Student: The target is an Ig-like domain-containing protein from Eubacteriales: MPPLSVDRNPQDSEAPKTQPPNFLPDKDKAHALGFTKTPGTNLVSSTTVVPCQNKLTYIWFNSGRTLWAKPIQINQNNIVCWVWINSKWISQTINLKDIDTFICEWF

The starting minibinder is: DKALIRLLNTFSLNDLYEDHRFLNALYRRLRRWYKREIRKPGLSRRQRRAIRRFYRMARPYYKQMRKTTKRVIREREKREGVPPHNQ

Structure prediction before any mutation:
Amino acid sequence: MPPLSVDRNPQDSEAPKTQPPNFLPDKDKAHALGFTKTPGTNLVSSTTVVPCQNKLTYIWFNSGRTLWAKPIQINQNNIVCWVWINSKWISQTINLKDIDTFICEWF
Amino acid sequence: DKALIRLLNTFSLNDLYEDHRFLNALYRRLRRWYKREIRKPGLSRRQRRAIRRFYRMARPYYKQMRKTTKRVIREREKREGVPPHNQ
């Protein structure tokens, strides 16, 4: 897991009640649509994550790890979200610099 | 829209300019993606319909993000007394 800030309590949101899907989202589609690092910066744009607020989102990290998450609060450099780890939803803060690619259904 | 504005209000003016430039490029990437996907050989009617539907559903969201960001920039420039940036 990437380094995460602890002691965050997601505002106005309870942990998701259902487990995430078993399928693997299409990373090539996410790249084609620009849900990846902004050219010239090494950072995913926080503004592209905003429409994923409260939606199931799949994240590929720079380390090669992946997970399902539900973003609750999007900040300029991090997101507070529920993440699916070891068959449980855990509240964590993810630094945007650690993200390679993400995808959710914006609509 | 409120969440996007709240986020953008935490940005420096220079960061807002960079983000807007990126969103313009992102919109062009969506259009380029659509043109490539719809022209691929061997697409079924169902696959082609899905690609068109996705593009029609996605395009307004990309446009709204650009529009909202430009509005935040204009409001920030006025408040700070900075000349309009050539976008």
């Amino acid at each position: 897991m990437p380094p995460l800030s602890v002691d965050r309590n997601p505002q106005d949101s309870e942990a998701p009640k259902t487990q995430p899907p078993n399928f693997l989202p299409d990373k090539d589609k996410a790249h084609a649509l620009g849900f990846t690092k902004t050219p010239g910066t090494n950072l995913v744009s926080s503004t592209t994550v905003v429409p994923c607020q409260n939606k199931l989102t799949y994240i590929w990290f720079n380390s090669g790890r992946t997970l399902w998450a539900k973003p609750i609060q999007i900040n300029q450099n991090n997101i507070v979200c529920w993440v699916w780890i070891n068959s449980k939803w855990i509240s964590q803060t993810i630094n945007l610099k650690d993200i390679d690619t993400f995808i959710c259904e914006w609509f | 829209d409120k969440a996007l504005i709240r986020l953008l209000n935490t940005f420096s003016l220079n960061d807002l300019y960079e983000d807007h430039r990126f969103l313009n490029a992102l919109y062009r990437r969506l259009r380029r993606w659509y043109k490539r996907e719809i022209r691929k050989p061997g697409l079924s009617r169902r696959q082609r319909r899905a690609i068109r539907r996705f593009y029609r559903m996605a395009r307004p969201y990309y446009k709204q993000m650009r529009k909202t960001t430009k509005r935040v920039i204009r409001e920030r420039e006025k408040r700070e007394g900075v000349p309009p940036h050539n976008q």

How does it sit?

Tutor: All structures and changes in binding here are computed, not measured. On helix 1, Leu4 and Leu7 cover target residues including Thr47, Val50 and Ile74. Helix 2 hydrogen-bonds to target Ser45, Thr47 and Gln76 and runs past Leu33 and Gly34. Helix 3 rests against target Trp106 and Phe107.

Student: Binder Leu7 touches target Ser46, Thr47 and Ile74 through Gln76, Leu26 touches Gly34, and Met57 touches Phe107. Do L7F, L26R and M57W together hurt or help?

Tutor: They hurt predicted binding badly. No reliable pose emerges, so contacts cannot show which change is responsible.

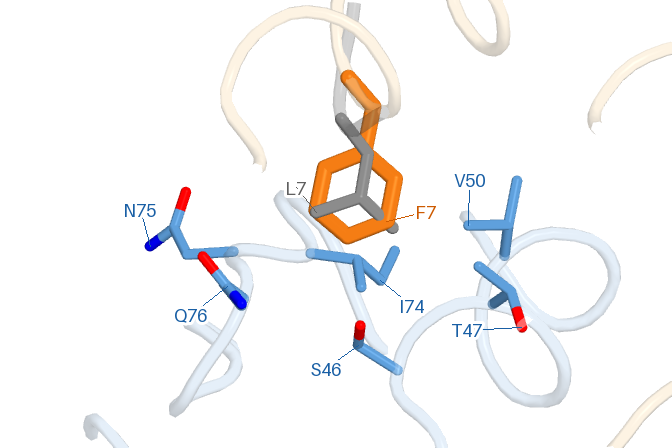
L7F overlaid on the earlier pose near target Thr47 and Ile74, with the old side chain gray, the new orange and target residues blue. In every panel, a dashed line is a polar contact in that particular model; the text follows the consensus of the predictions, so the two can differ.

Student: Binder Phe22 meets target Thr38, Ser45 and Thr48, Ala58 meets Phe107, and Met65 meets Trp106. Which binds more tightly, the F22L, A58E, M65L mutant or the running best?

Tutor: The running best, by a wide predicted margin. The mutant has no dependable placement; a charge beside target Phe107 may contribute.

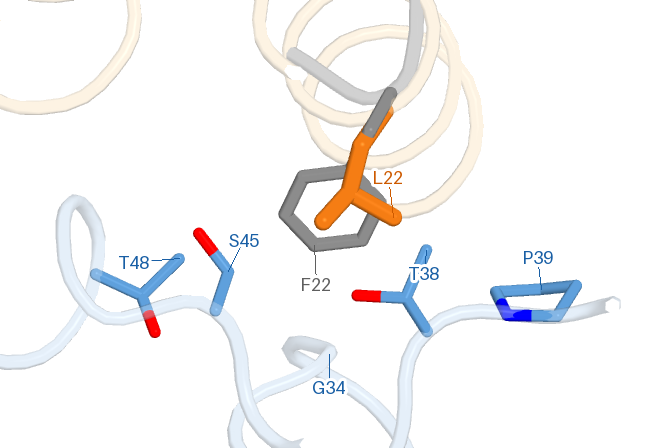
F22L overlaid on the earlier pose near target Thr38, Ser45 and Thr48.

Student: Binder Asp19 hydrogen-bonds to target Ser45 and Thr47, and Arg29 to the His31 backbone. True or false: D19S with R29M strengthens binding.

Tutor: False; predicted binding weakens. Ser19 only grazes target Thr47, and Met29 just keeps the packing on Gly34. The lost hydrogen bonds, with little replacing them, probably matter.

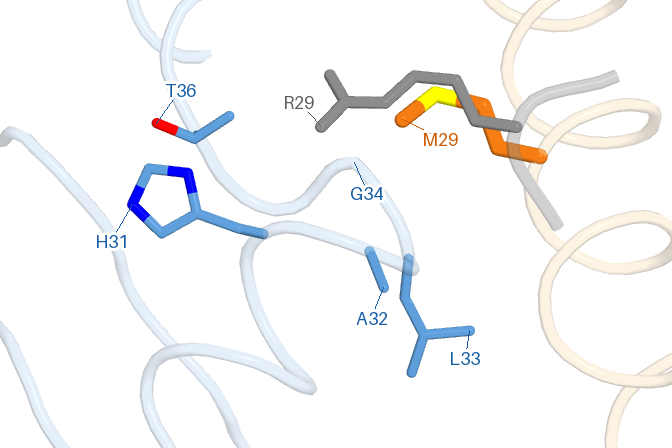
R29M near target His31 and Gly34.

Student: Besides Asp19's bonds, binder Leu26 contacts target Gly34, and Trp33 contacts Ala32 and Leu33. After D19Q, L26W and W33M, how well does it bind?

Tutor: Much less well, the prediction says. Gln19 keeps both bonds and Trp26 reaches target Thr36, Thr38 and Pro39, but Met33 loses Leu33. The binder shifts and loses some contact with target Phe107, perhaps to accommodate the added bulk.

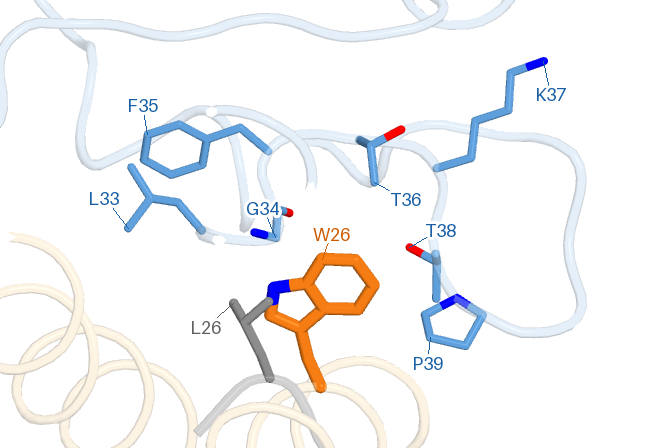
L26W near target Gly34, Thr36, Thr38 and Pro39.

Student: D19A and R29M replace the side chains bonding to target Ser45, Thr47 and His31. Does that hurt or help?

Tutor: It hurts predicted binding greatly, leaving no trustworthy pose. Only residue 19 differs from the D19S, R29M mutant, so alanine seems poorer than serine here, perhaps offering neither a polar group nor much packing.

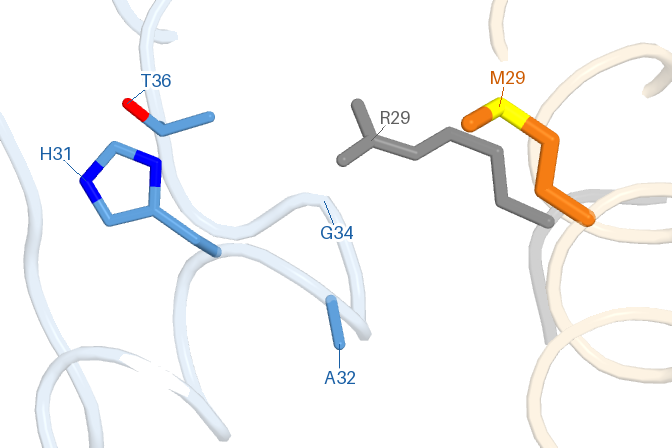
R29M overlaid on the earlier pose near target His31 and Gly34.

Student: Binder Phe22 lies against target Thr38, Ser45 and Thr48. Tyr61 touches target Trp106 and Phe107, while Tyr62 touches Trp106 and bonds to the Leu33 backbone. Which binds more tightly, the F22H, Y61W, Y62L mutant or the running best?

Tutor: The running best is predicted to. His22 keeps only target Thr38, Trp61 meets Pro51 and Trp106, and Leu62 has no lasting contact. Reduced aromatic packing at 22 and 62 may be the cost.

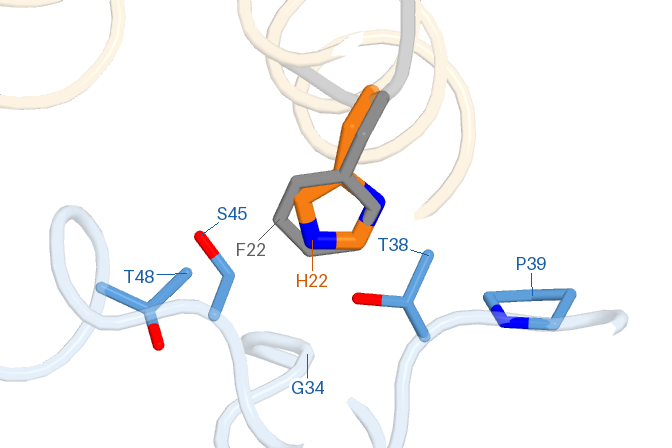
F22H near target Thr38, Ser45 and Thr48.

Student: Binder Thr10 grazes target Gln76, Phe54 meets Lys29, Leu33 and Phe107, and Phe22 sits as before. True or false: T10Y, F22T and F54Y strengthen binding.

Tutor: False; predicted binding is far weaker, and the placement is uncertain. Losing the Phe22 ring is a suspect, though that change is not isolated.

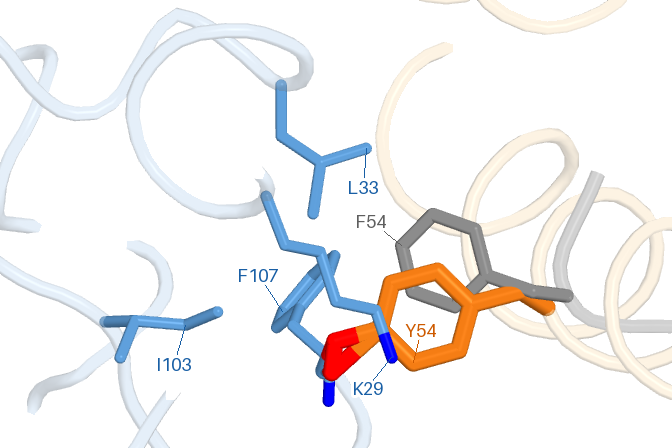
F54Y near target Lys29, Leu33 and Phe107.

Student: Binder Asp15 hydrogen-bonds to target Gln76, while Glu37 has no stable contact. After D15Q and E37K, how well does it bind?

Tutor: Better, by prediction, so this becomes the running best. Gln15 only brushes target Gln76, but binder Thr10 now bonds to it, and Tyr61 bonds to target Lys55. These bonds may outweigh packing lost at binder Leu26, Trp33 and Met57, though neither change earns sole credit.

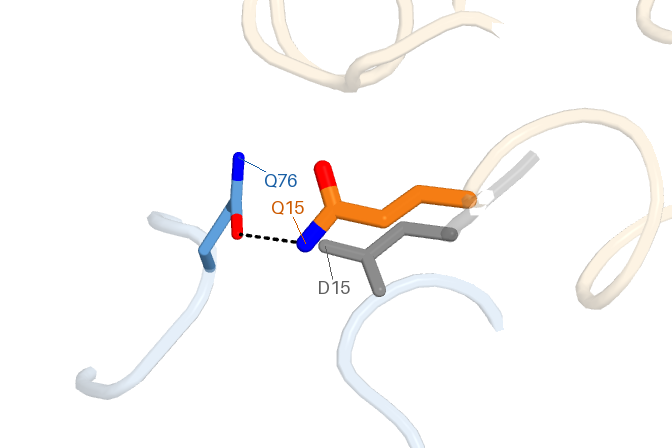
D15Q near target Gln76.

Student: Binder Lys37 has no steady partner, and Ala58 rests on target Phe107. Do K37E and A58E hurt or help?

Tutor: They hurt predicted binding severely, with no convincing pose. Both mutants carrying Glu58 fare badly, suggesting that a long acidic side chain fits poorly there, although reversing E37K could also matter.

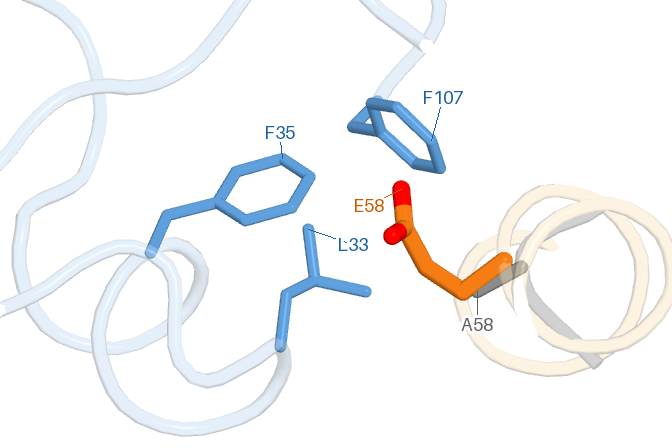
A58E overlaid on the earlier pose near target Leu33, Phe35 and Phe107.

Student: Binder Ala3 skims target Val50 and Gln53, Thr10 bonds to Gln76, and Ala58 meets Phe107. Which binds more tightly, the A3Q, T10R, A58S mutant or the running best?

Tutor: The running best, by far, in the prediction. The binder shifts, all three new residues make only glancing contact, and Leu7 loses target Ser46, Asn75 and Gln76. Giving up Thr10's bonds may loosen helix 1.

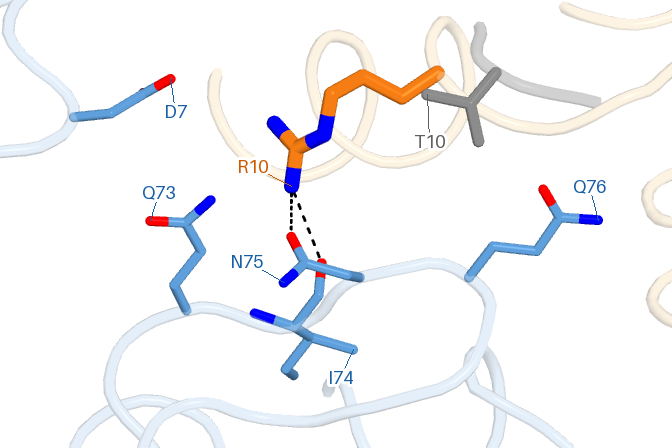
T10R near target Gln73, Ile74 and Gln76.

Student: Binder Ala3 still skims target Val50 and Gln53, Asp19 bonds to Thr47, and Pro60 has no stable contact. True or false: A3Q, D19L and P60A strengthen binding.

Tutor: True, predicted binding improves, and all three are carried forward. In a shifted pose, Gln3 bonds to target Asn54, Glu18 bonds to Ser45, and Leu19 packs against Thr47 and Val50. Binder Leu7 and Phe11 also reach Val50, suggesting a hydrophobic cluster. Replacing proline may additionally steady helix 3.

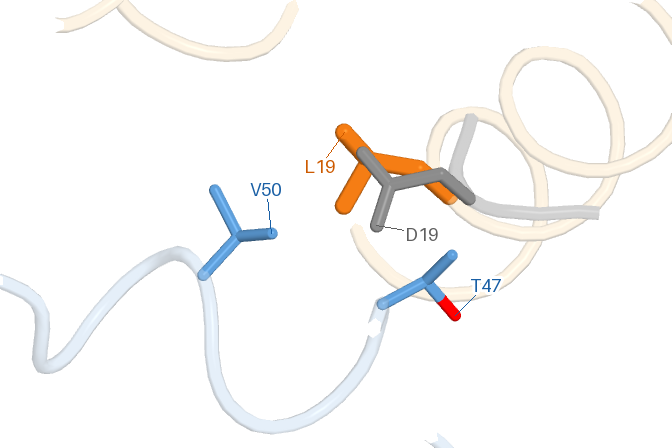
D19L near target Thr47 and Val50, with the old binder overlaid on the new pose.

Student: Now binder Leu19 covers target Thr47 and Val50, Ala58 meets Trp106, and Ala60 has no steady partner. After L19H, A58S and A60P, how well does it bind?

Tutor: It is expected to bind far less well, and no clear pose forms. Polar histidine may disturb the cluster, and proline may bend the helix.

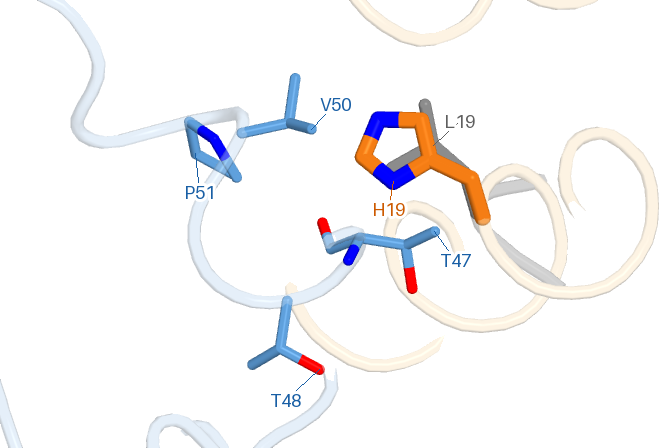
L19H overlaid on the earlier pose near target Thr47 and Val50.

Student: Binder Phe22 now sits among target Gly34, Phe35, Thr48 and Pro51. Leu23 grazes that proline, and Met65 covers it and Val50. Do F22I, L23M and M65K hurt or help?

Tutor: They hurt predicted binding greatly, with no reliable placement. Removing a ring and adding a charge plausibly both disfavor this largely nonpolar patch.

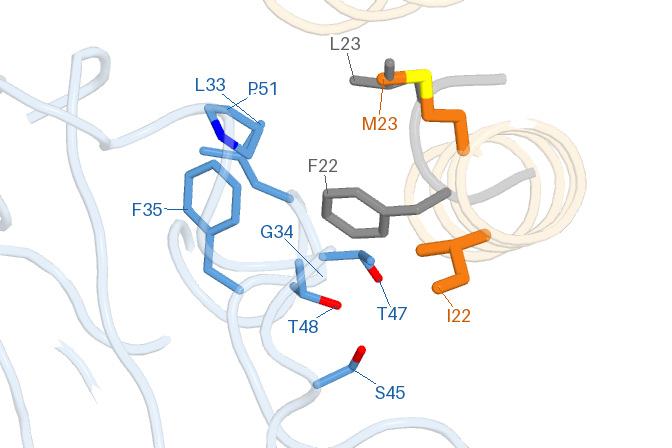
F22I and L23M near target Phe35, Thr48 and Pro51.

Student: Binder Phe11 contacts target Thr47 and Val50, and Leu30 contacts Leu33. Which binds more tightly, the F11R, L30F mutant or the running best?

Tutor: The running best, as modelled. Arg11 bonds to target Ser46 and Phe30 adds Phe107, but these gains apparently cannot repay the loss of Phe11's packing and Glu18's bond to target Ser45.

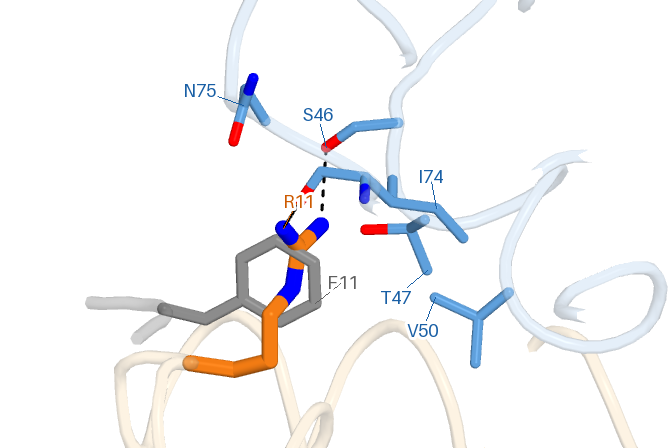
F11R near target Ser46, Thr47 and Val50.

Student: Binder Leu4 brushes target Val50 and Gln53, and Leu19 covers Thr47 and Val50. Tyr61 bonds to the target's Pro51 backbone and lies against Pro51 and Lys55. True or false: L4Q, L19Y and Y61N strengthen binding.

Tutor: False; predicted binding falls sharply. Gln4 bonds to the target's Val50 backbone, Tyr19 adds Pro51, and Asn61 bonds to Glu105, yet the pose moves. Crowding at 19 or losing the ring at 61 may outweigh the new bonds.

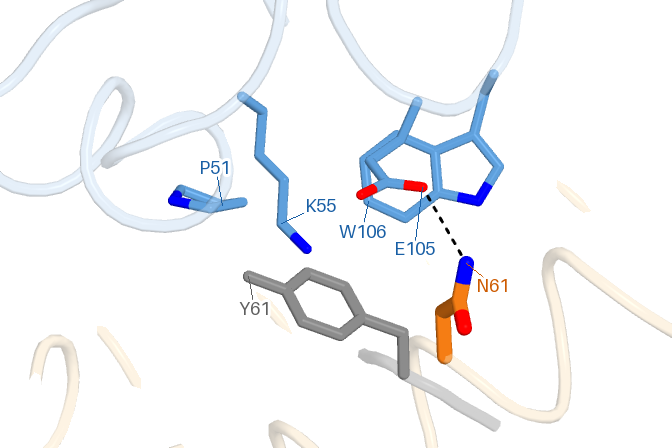
Y61N near target Pro51, Lys55 and Glu105.

Student: Binder Ile51 has no lasting contact, Phe54 meets target Lys29 and Trp106, and Ala58 meets Trp106. After I51V, F54K and A58S, how well does it bind?

Tutor: Better, by prediction, making this the running best. Binder Val51, Lys54 and Leu30 gather around target Trp106, and Ser58 bonds to Glu105. A58S also appears in two much poorer mutants, so any benefit probably depends on the pose and accompanying changes.

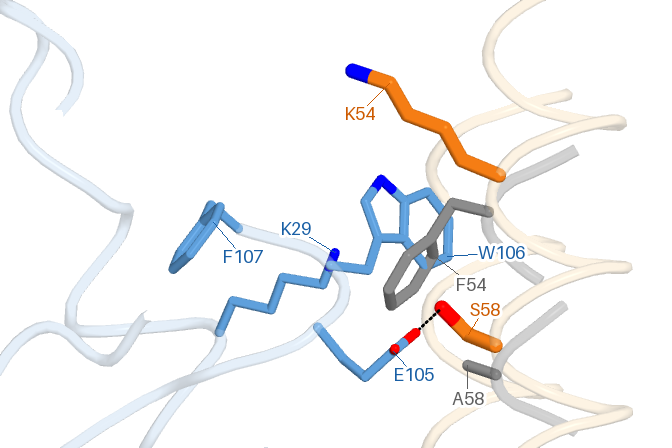
F54K and A58S near target Lys29, Glu105 and Trp106.

Student: Binder Arg6 grazes target Asn9, Phe22 meets Gly34, Phe35, Thr48 and Pro51, and Tyr55 meets Trp106. Do R6K, F22I and Y55F hurt or help?

Tutor: They hurt predicted binding badly. Lys6 has no steady contact, Ile22 reaches only target Thr47 and Thr48, and Phe55 hardly meets Trp106. Isoleucine seemingly cannot span the surface that the ring covers.

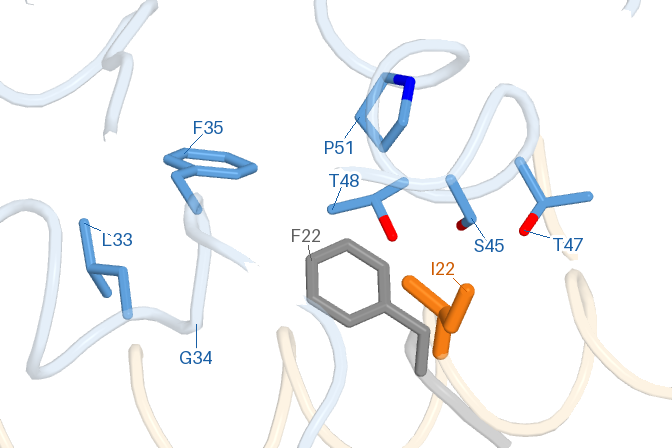
F22I near target Phe35, Thr47, Thr48 and Pro51.

Student: Binder Leu19 still covers target Thr47 and Val50, and Tyr55 meets Trp106. Which binds more tightly, the L19W, Y55H mutant or the running best?

Tutor: The prediction strongly favors the running best. The mutant has no credible pose; tryptophan may be too large at 19, and histidine may pack less well at 55.

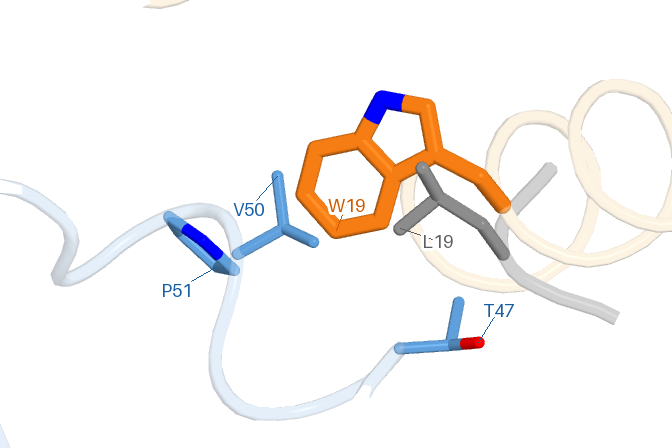
L19W overlaid on the earlier pose near target Thr47, Val50 and Pro51.

Student: Which design is best overall?

Tutor: The one carrying A3Q, D15Q, D19L, E37K, I51V, F54K, A58S and P60A. It has a confidently modelled interface and is predicted to bind far better than the start: DKQLIRLLNTFSLNQLYELHRFLNALYRRLRRWYKRKIRKPGLSRRQRRAVRRKYRMSRAYYKQMRKTTKRVIREREKREGVPPHNQ

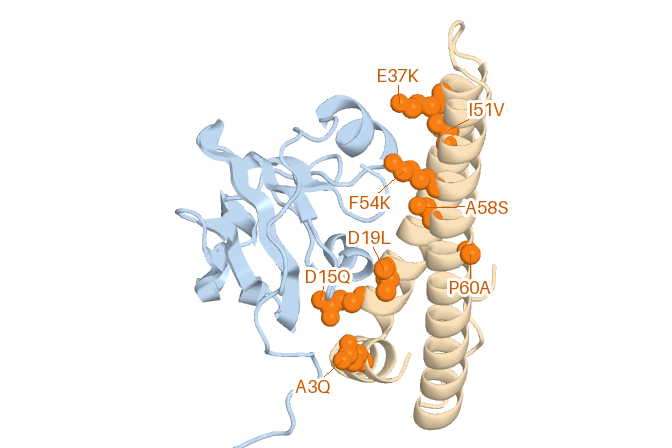
The final complex, with the target pale blue, the binder pale orange and side chains differing from the start as orange spheres.

Student: What does this target want from a binder?

Tutor: The predictions favor two packed patches. Around target Thr47, Val50 and Pro51, they favor hydrophobic Leu7, Phe11, Leu19 and Met65, with the rings of Phe22 and Tyr61 alongside. Around target Trp106, they favor a wall of aromatic and aliphatic groups from binder Leu30, Trp33, Tyr34, Val51, Lys54 and Tyr55. Polar side chains add hydrogen bonds: Gln3 to the target's Pro10 backbone, Gln15 to Gln76, Glu18 to Ser45 and Thr47, and a small Ser58 to Glu105.

They disfavor replacing binder Phe22, rings at 19, glutamate at 58, proline at 60 and positive charges at 11 or 65. Since the changes come in groups, each warning is an inference, best supported at Phe22, where every mutant that replaces it fares worse.